Interviewer: The starting design is an 86-residue minibinder, and its target is a bacterial Radical SAM core domain-containing protein.

The target sequence: MSISDKIKNLLTKAETGGNLTREDIVALLKLPGDYSPALFAAADRVRKEQMGDEIFLRGIIEFSNYCERNCLYCGLRKSNDKLSRYRMTDDEIINTAQEIKNSRISTVVLQSGEDFFYSTGKICRLIEQIKNETDLIITLSIGERSASDFQSFQQAGANRYLLKHETASAELYKYIRPGCQLDKRMQCLHSLKHLGFETGTGNMAGLPGQTHEILADDLLVMKILDADMLGIGPFIAHPDTPFAGIENDDIEMTLRVLAIARLLTRNTNIPATTALATLHPQGRLLALQAGANVVMPDFTPEIYKIRYDIYPGRTDVGSAAEIISQLEKDFQSIGRTLLYSPGNRPGK

The starting binder: MKTAKELKKEFKELVKDSKFTKDTLSLFAPIFIFKYYTVAEENGEKEAKLVEKLLKKYKLDLDKLFSEFEKNEDKIIKVLKEILNS

Modelled complex:
Amino acid sequence: MSISDKIKNLLTKAETGGNLTREDIVALLKLPGDYSPALFAAADRVRKEQMGDEIFLRGIIEFSNYCERNCLYCGLRKSNDKLSRYRMTDDEIINTAQEIKNSRISTVVLQSGEDFFYSTGKICRLIEQIKNETDLIITLSIGERSASDFQSFQQAGANRYLLKHETASAELYKYIRPGCQLDKRMQCLHSLKHLGFETGTGNMAGLPGQTHEILADDLLVMKILDADMLGIGPFIAHPDTPFAGIENDDIEMTLRVLAIARLLTRNTNIPATTALATLHPQGRLLALQAGANVVMPDFTPEIYKIRYDIYPGRTDVGSAAEIISQLEKDFQSIGRTLLYSPGNRPGK
Amino acid sequence: MKTAKELKKEFKELVKDSKFTKDTLSLFAPIFIFKYYTVAEENGEKEAKLVEKLLKKYKLDLDKLFSEFEKNEDKIIKVLKEILNS
Repeated sequence: MSISDKIKNLLTKAETGGNLTREDIVALLKLPGDYSPALFAAADRVRKEQMGDEIFLRGIIEFSNYCERNCLYCGLRKSNDKLSRYRMTDDEIINTAQEIKNSRISTVVLQSGEDFFYSTGKICRLIEQIKNETDLIITLSIGERSASDFQSFQQAGANRYLLKHETASAELYKYIRPGCQLDKRMQCLHSLKHLGFETGTGNMAGLPGQTHEILADDLLVMKILDADMLGIGPFIAHPDTPFAGIENDDIEMTLRVLAIARLLTRNTNIPATTALATLHPQGRLLALQAGANVVMPDFTPEIYKIRYDIYPGRTDVGSAAEIISQLEKDFQSIGRTLLYSPGNRPGK
Repeated sequence: MKTAKELKKEFKELVKDSKFTKDTLSLFAPIFIFKYYTVAEENGEKEAKLVEKLLKKYKLDLDKLFSEFEKNEDKIIKVLKEILNS
């Protein structure tokens, strides 16, 4: 069997929902560059079949850039003394949620560093106020909490939770996130699924020491956990961190991981992440044509947005209305449309 | 909607046809056991009772499979193998 025939058979197996082995996934990650367009096209066809041509919007509020963690790559790390720290007031958060609602978006994502100033009660009161005033679907992205905290958030009205596993290698995980353990992260993800949250995980592609086998294991975590949302982004090192100077200029591997995630998981919600849009001027459109179906405009007030400095060169600087207007034009150019409904994972 | 039996078939084939290290299998065993039980329970399938019996046999708590993994690794792998051979 020729190399071309083996690649064709592998792509057909992936597109038709065949049971991909770990080695099949590694082979897809390692495709010769001439076959990347075929991989992306296969994922795009599965996305169209399973999710349609509509793109769901999620409005992000980055309400605190305090973080108790010391991740070696993240600009928000506790030890970064150059960062101007902020917390939005409750009134500012609520006003921003109203702006999201007024833009016809159905979902708010409350995102922060792991900030222990926010007790369970503070988060619950915020959730309740947002629900009362806007009736938005609420996604939390506030790091690791106890199972009882997750239950309290759900009872207060939270619907979804984003908590990326970052990498499926316990050794790499411990290295990049000092003082953290992959086992604890995975327990949080299982607790979220058990409680009935729409649960998001994800990874970074291009980490130092990351192999194709580690990336295949990342994808298998997404499949076997049955994650509902998949945040797949490039590794980008902030210059004020221990990983300063490590480059990852090529988004190709991130797009391959995203495409394989679509093929492997089929009906999940996969955003064209902010990191992709920051790294490459067409990164959002490339992701949307490689299996993504969600976009997450950043509604954080400009005075705070520039300080949510997880990595350099973030691009969503205009007003949310201006960003959404441009997105509508870009999406129409590739035959896609915005959908303002909640966009829950099918079958949920 | 995927059944517990279909999940087992898929995972059994994945394990059989893949070159997993011990570390890789150790990562996926608790993930699979949790998913297999949850699907079986939601669908009212007999496989939920099988998992409950196995967890009791090996004195394991479903909600602590990851957090207590280091002390229970061998037992968790045994539960996985019994599920796959059931």

How does the binder sit?

Designer: It lies against a mostly helical surface. Binder residues F11, L14, F20, F28 and I31 cover a hydrophobic patch formed by the target's M186, L220, V221, I224 and L225. The binder's F34 and F66 rest on target H190, and its K35 forms a salt bridge with target D226. These structures and all the binding outcomes are computed predictions, not measurements.

Interviewer: Each round is compared with the best design so far, the incumbent. How does the binder mutation K35->Y change binding?

Designer: It leaves predicted binding as is. The lysine in helix 2 pairs with the charge of target D226, while tyrosine lies against the same aspartate and hydrogen bonds to it. One polar contact seems to stand in for the other. The starting design remains the incumbent.

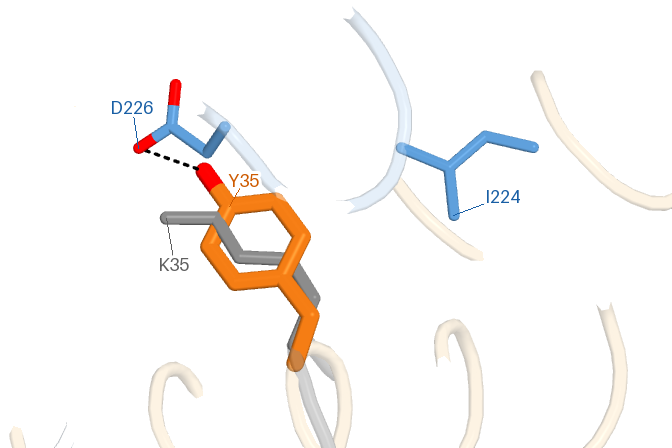
K35->Y beside target I224 and D226, with the old side chain in gray, the new one in orange and target residues in blue. Here and below, any dashes link polar atoms that lie close in one sampled model; the description keeps to bonds found in a majority of the models.

Interviewer: If the binder carried F34->G, would binding get stronger?

Designer: Yes, it is predicted to get stronger. The phenylalanine in helix 2 leans on target H190, which glycine hardly reaches, and binder T24 gains contact with target D217. Losing a contact doesn't explain a gain, though the bulky ring may have kept the helix from settling. G34 is carried forward.

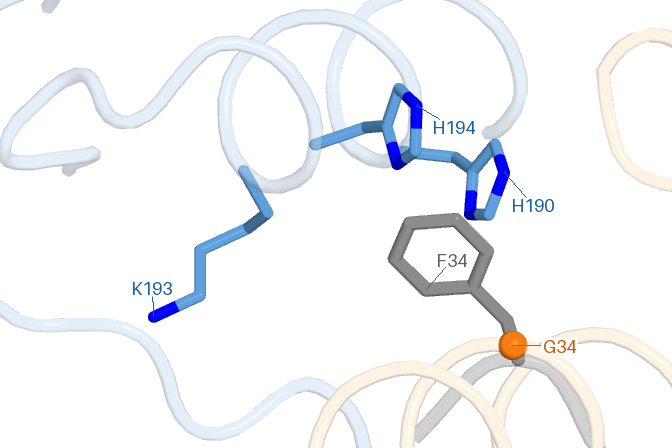
F34->G with target H190, K193 and H194.

Interviewer: Is binding enhanced by L62->P?

Designer: No, predicted binding is greatly diminished. The backbone of this loop leucine hydrogen bonds to target H190, whereas proline makes no lasting contact. Binder D63 and F66 lose their backbone bonds to target Q187, and K35 loses its salt bridge, although binder T24 gains a hydrogen bond to target D217. Proline lacks an amide hydrogen and restricts the backbone, so it probably distorts the loop. L62 stays.

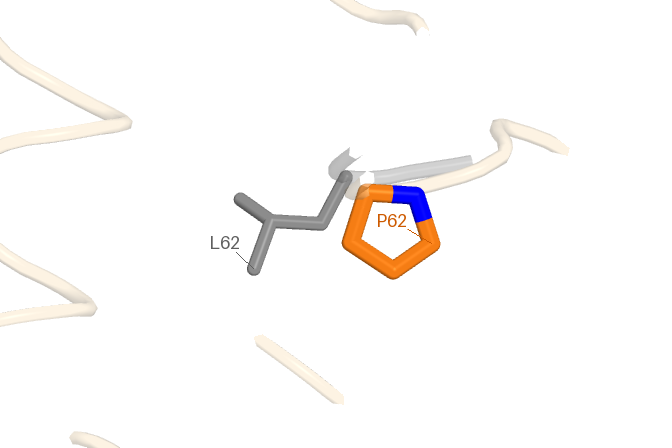
L62->P, with the old binder laid onto the new pose.

Interviewer: What does K35->N do to binding?

Designer: It boosts predicted binding. The salt bridge to target D226 gives way to a hydrogen bond with the backbone of target I224. Binder L62 settles against target H190, while binder K19, T24 and L27 each give up a contact. A short amide may fit this edge of the hydrophobic patch better than the longer lysine or tyrosine. N35 joins G34 in the incumbent.

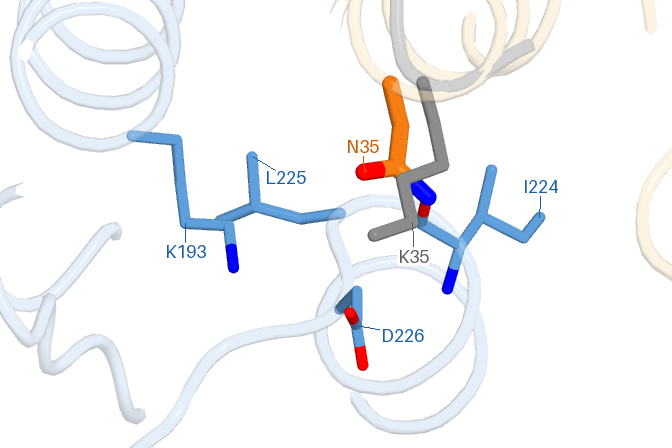
K35->N with target K193, I224, L225 and D226.

Interviewer: Would E42->R make binding stronger?

Designer: No, it is expected to stay about the same. The glutamate in helix 2 has no consistent partner. Arginine reaches the backbone of target K193 with a hydrogen bond, but also comes near the positive charge of target K348, and the two effects may cancel. The incumbent keeps E42.

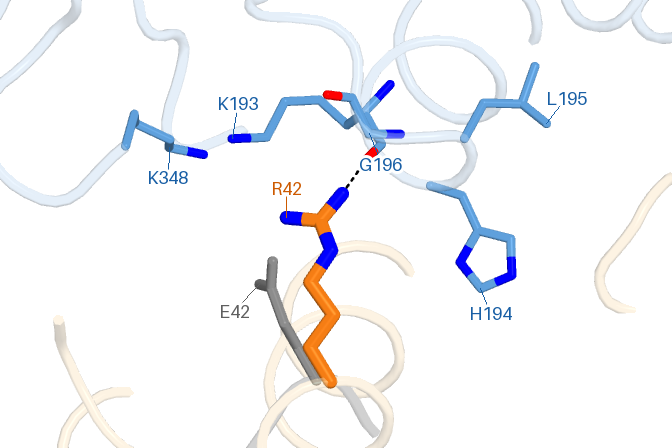
E42->R with target K193, H194, L195, G196 and K348.

Interviewer: Is binding enhanced by I31->V together with N35->K?

Designer: No, it is sharply diminished in the prediction. The isoleucine touches target M186, V221, I224 and L225, and the smaller valine keeps only I224 and L225. Lysine restores the salt bridge to target D226, but gives up the bond to the I224 backbone and sits near the like charge of target K193. Lysine has already fared worse than asparagine here, and thinner packing plausibly adds to the cost, though this round can't apportion it. Neither mutation is kept.

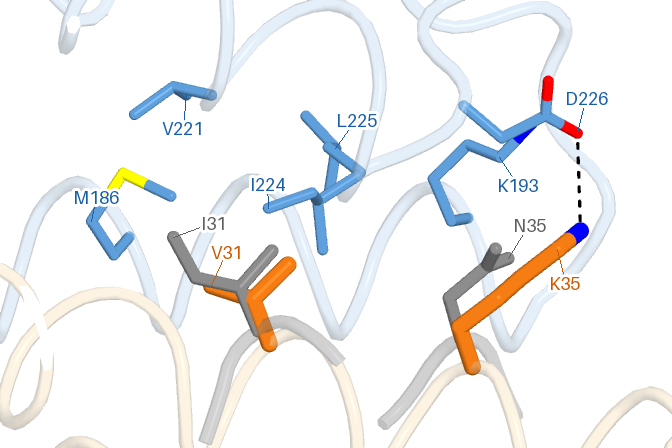
I31->V and N35->K with target M186, K193, V221, I224, L225 and D226.

Interviewer: How does F20->Q change binding?

Designer: It severely erodes predicted binding. This loop phenylalanine lies against target R22 and L220, while glutamine finds no stable hold. Nearby contacts shift too: binder E10 and E13 lose hydrogen bonds to target N19, and binder L14 trades target T21 for I224. The ring appears to anchor this end of the interface in a way that a flexible polar side chain can't. F20 stays.

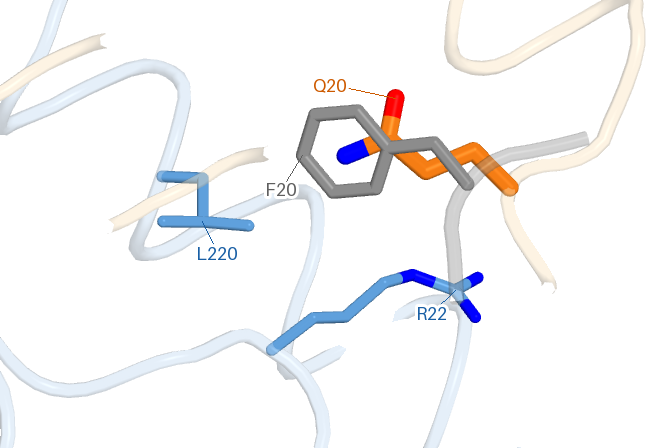
F20->Q with target R22 and L220.

Interviewer: If the binder carried E10->R, would it bind more strongly?

Designer: No, modelled binding stays about level. Both residues hydrogen bond to target N19 through the backbone of helix 1, which may be why reversing the charge is tolerated. Arginine also rests on N19 and bonds to the backbone of target G17, but among other shifts, binder L62 loses its packing with target H190. The incumbent stands.

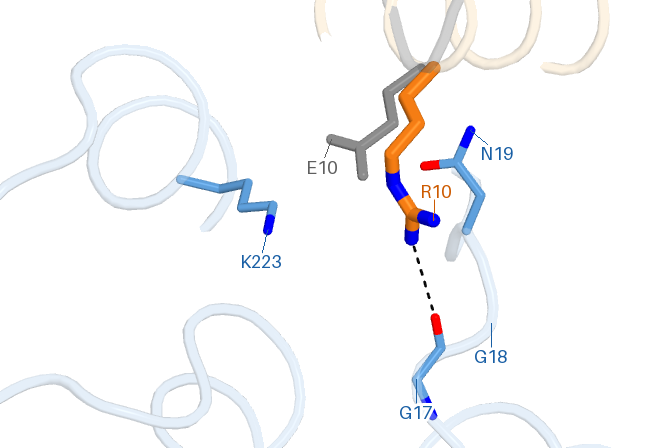
E10->R with target G17, G18, N19 and K223.

Interviewer: Does E13->L enhance binding?

Designer: No, predicted binding is essentially unaltered. The glutamate in helix 1 hydrogen bonds to target N19, which leucine only grazes. Binder E10 also loses its bond to N19, while binder L14 gains contact with target I224. This suggests that the N19 bonds are minor or easily compensated. E13 is retained.

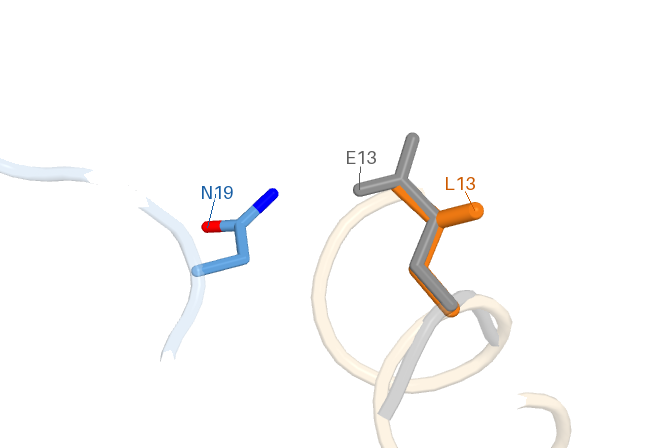
E13->L with target N19.

Interviewer: What happens to binding with F11->R and I31->V together?

Designer: The pair erodes predicted binding. Arginine in helix 1 keeps the phenylalanine's contact with target I224 and adds a hydrogen bond to the backbone of target K223. Valine again falls short of target M186 and V221, and binder N35 loses its bond to target I224. Both variants containing valine do poorly, which casts suspicion on it, but a charge beside the hydrophobic patch could also be costly. Both mutations are dropped.

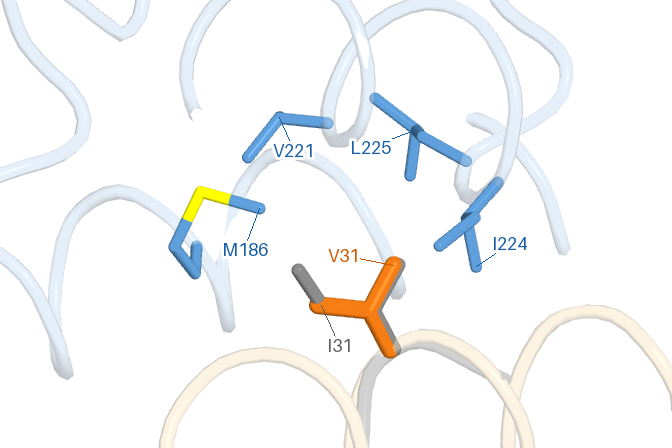
I31->V with target M186, V221, I224 and L225.

Interviewer: Would binding get stronger with E41->D?

Designer: No, it is predicted to stay much the same. Either acid at this helix 2 position only brushes target H194, so the shorter chain probably has little to lose. Binder F66 gains contact with target D183, without evident benefit. E41 stays.

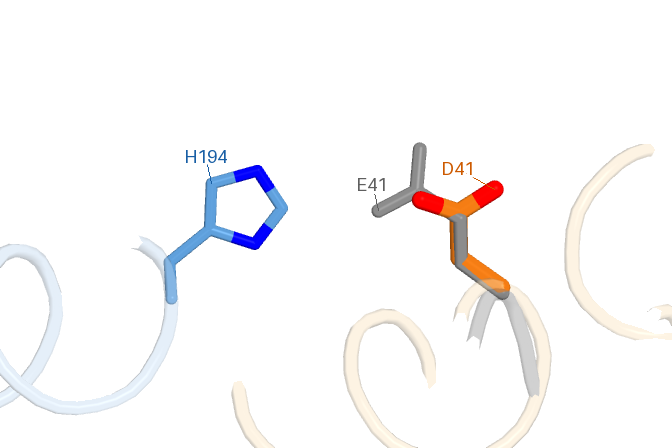
E41->D with target H194.

Interviewer: Is binding enhanced by E41->Q?

Designer: No, computed binding is essentially unchanged. Glutamine removes the charge and, like glutamate, just skims target H194. Neither the shortening nor the neutralizing registers, as one might expect at the rim of an interface. The incumbent holds.

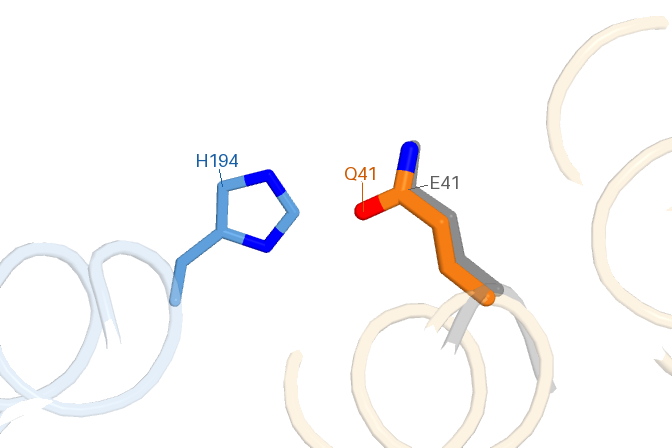
E41->Q with target H194.

Interviewer: How do L27->F and F69->R together change binding?

Designer: They boost predicted binding. The leucine in helix 2 scarcely reaches target A168 and L182, whereas phenylalanine packs against both, plus M186 and V221, although binder I31 loses its own contact with V221. In helix 4, F69 makes only glancing contact with target D183, while arginine lies against it and forms a salt bridge. A larger ring on a hydrophobic surface and a positive charge beside an acid could each help, so neither gets sole credit. Both are carried forward.

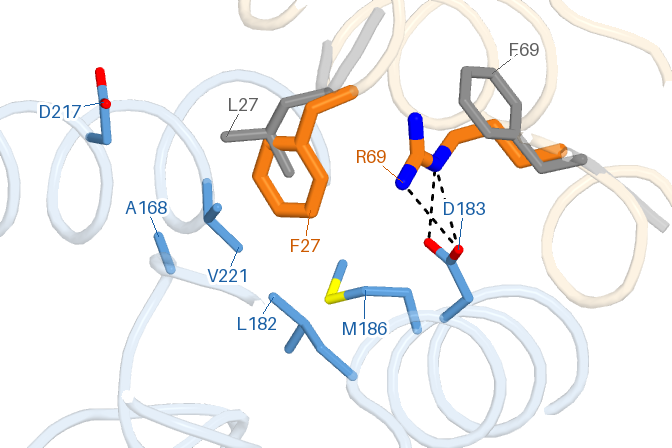
L27->F and F69->R with target A168, L182, D183, M186, D217 and V221.

Interviewer: If the binder carried S67->R, would binding get stronger?

Designer: No, it is expected to remain about the same. The backbone of this loop serine hydrogen bonds to target Q187, which arginine hardly contacts. Binder L65 and F66 also lose their backbone bonds to Q187, while binder D63 gains a hydrogen bond to it. The contacts don't fully explain why this costs so little. S67 is kept.

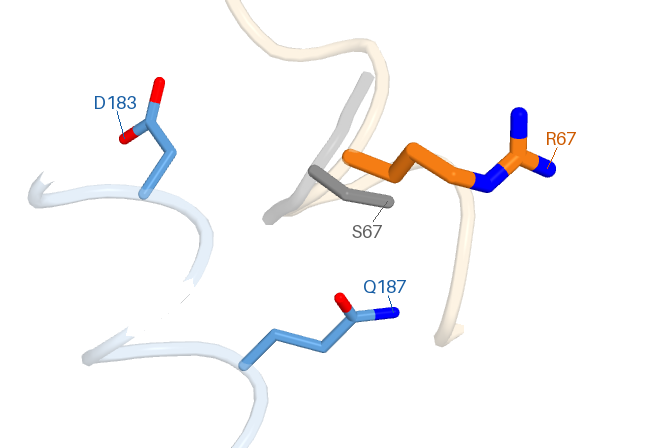
S67->R with target D183 and Q187.

Interviewer: Which design comes out best overall?

Designer: The one carrying L27->F, F34->G, K35->N and F69->R. It is predicted to bind far better than the start, and its interface is modelled with confidence.

Its sequence: MKTAKELKKEFKELVKDSKFTKDTLSFFAPIFIGNYYTVAEENGEKEAKLVEKLLKKYKLDLDKLFSEREKNEDKIIKVLKEILNS

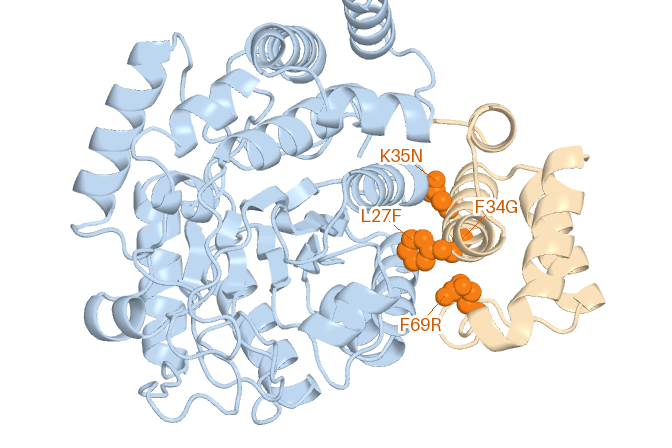
The whole final complex, with the target in pale blue, the binder in pale orange and side chains that differ from the start as orange spheres.

Interviewer: So what does this target want from a binder?

Designer: The predictions favor large hydrophobic side chains over the target patch running from L182 and M186 to L220, V221, I224 and L225. Binder F11, L14, F20, F27, F28, I31 and F66 supply them, with the clearest evidence for F20. Around that core, they favor glycine over phenylalanine at binder position 34, asparagine at 35 to meet the target backbone and, in combination with F27, arginine at 69 facing target D183.

Binder positions 10, 13, 41, 42 and 67 tolerate the mutations tried but gain nothing from them. The predictions argue against proline at 62, glutamine in place of the ring at 20, and valine at 31 combined with either lysine at 35 or arginine at 11.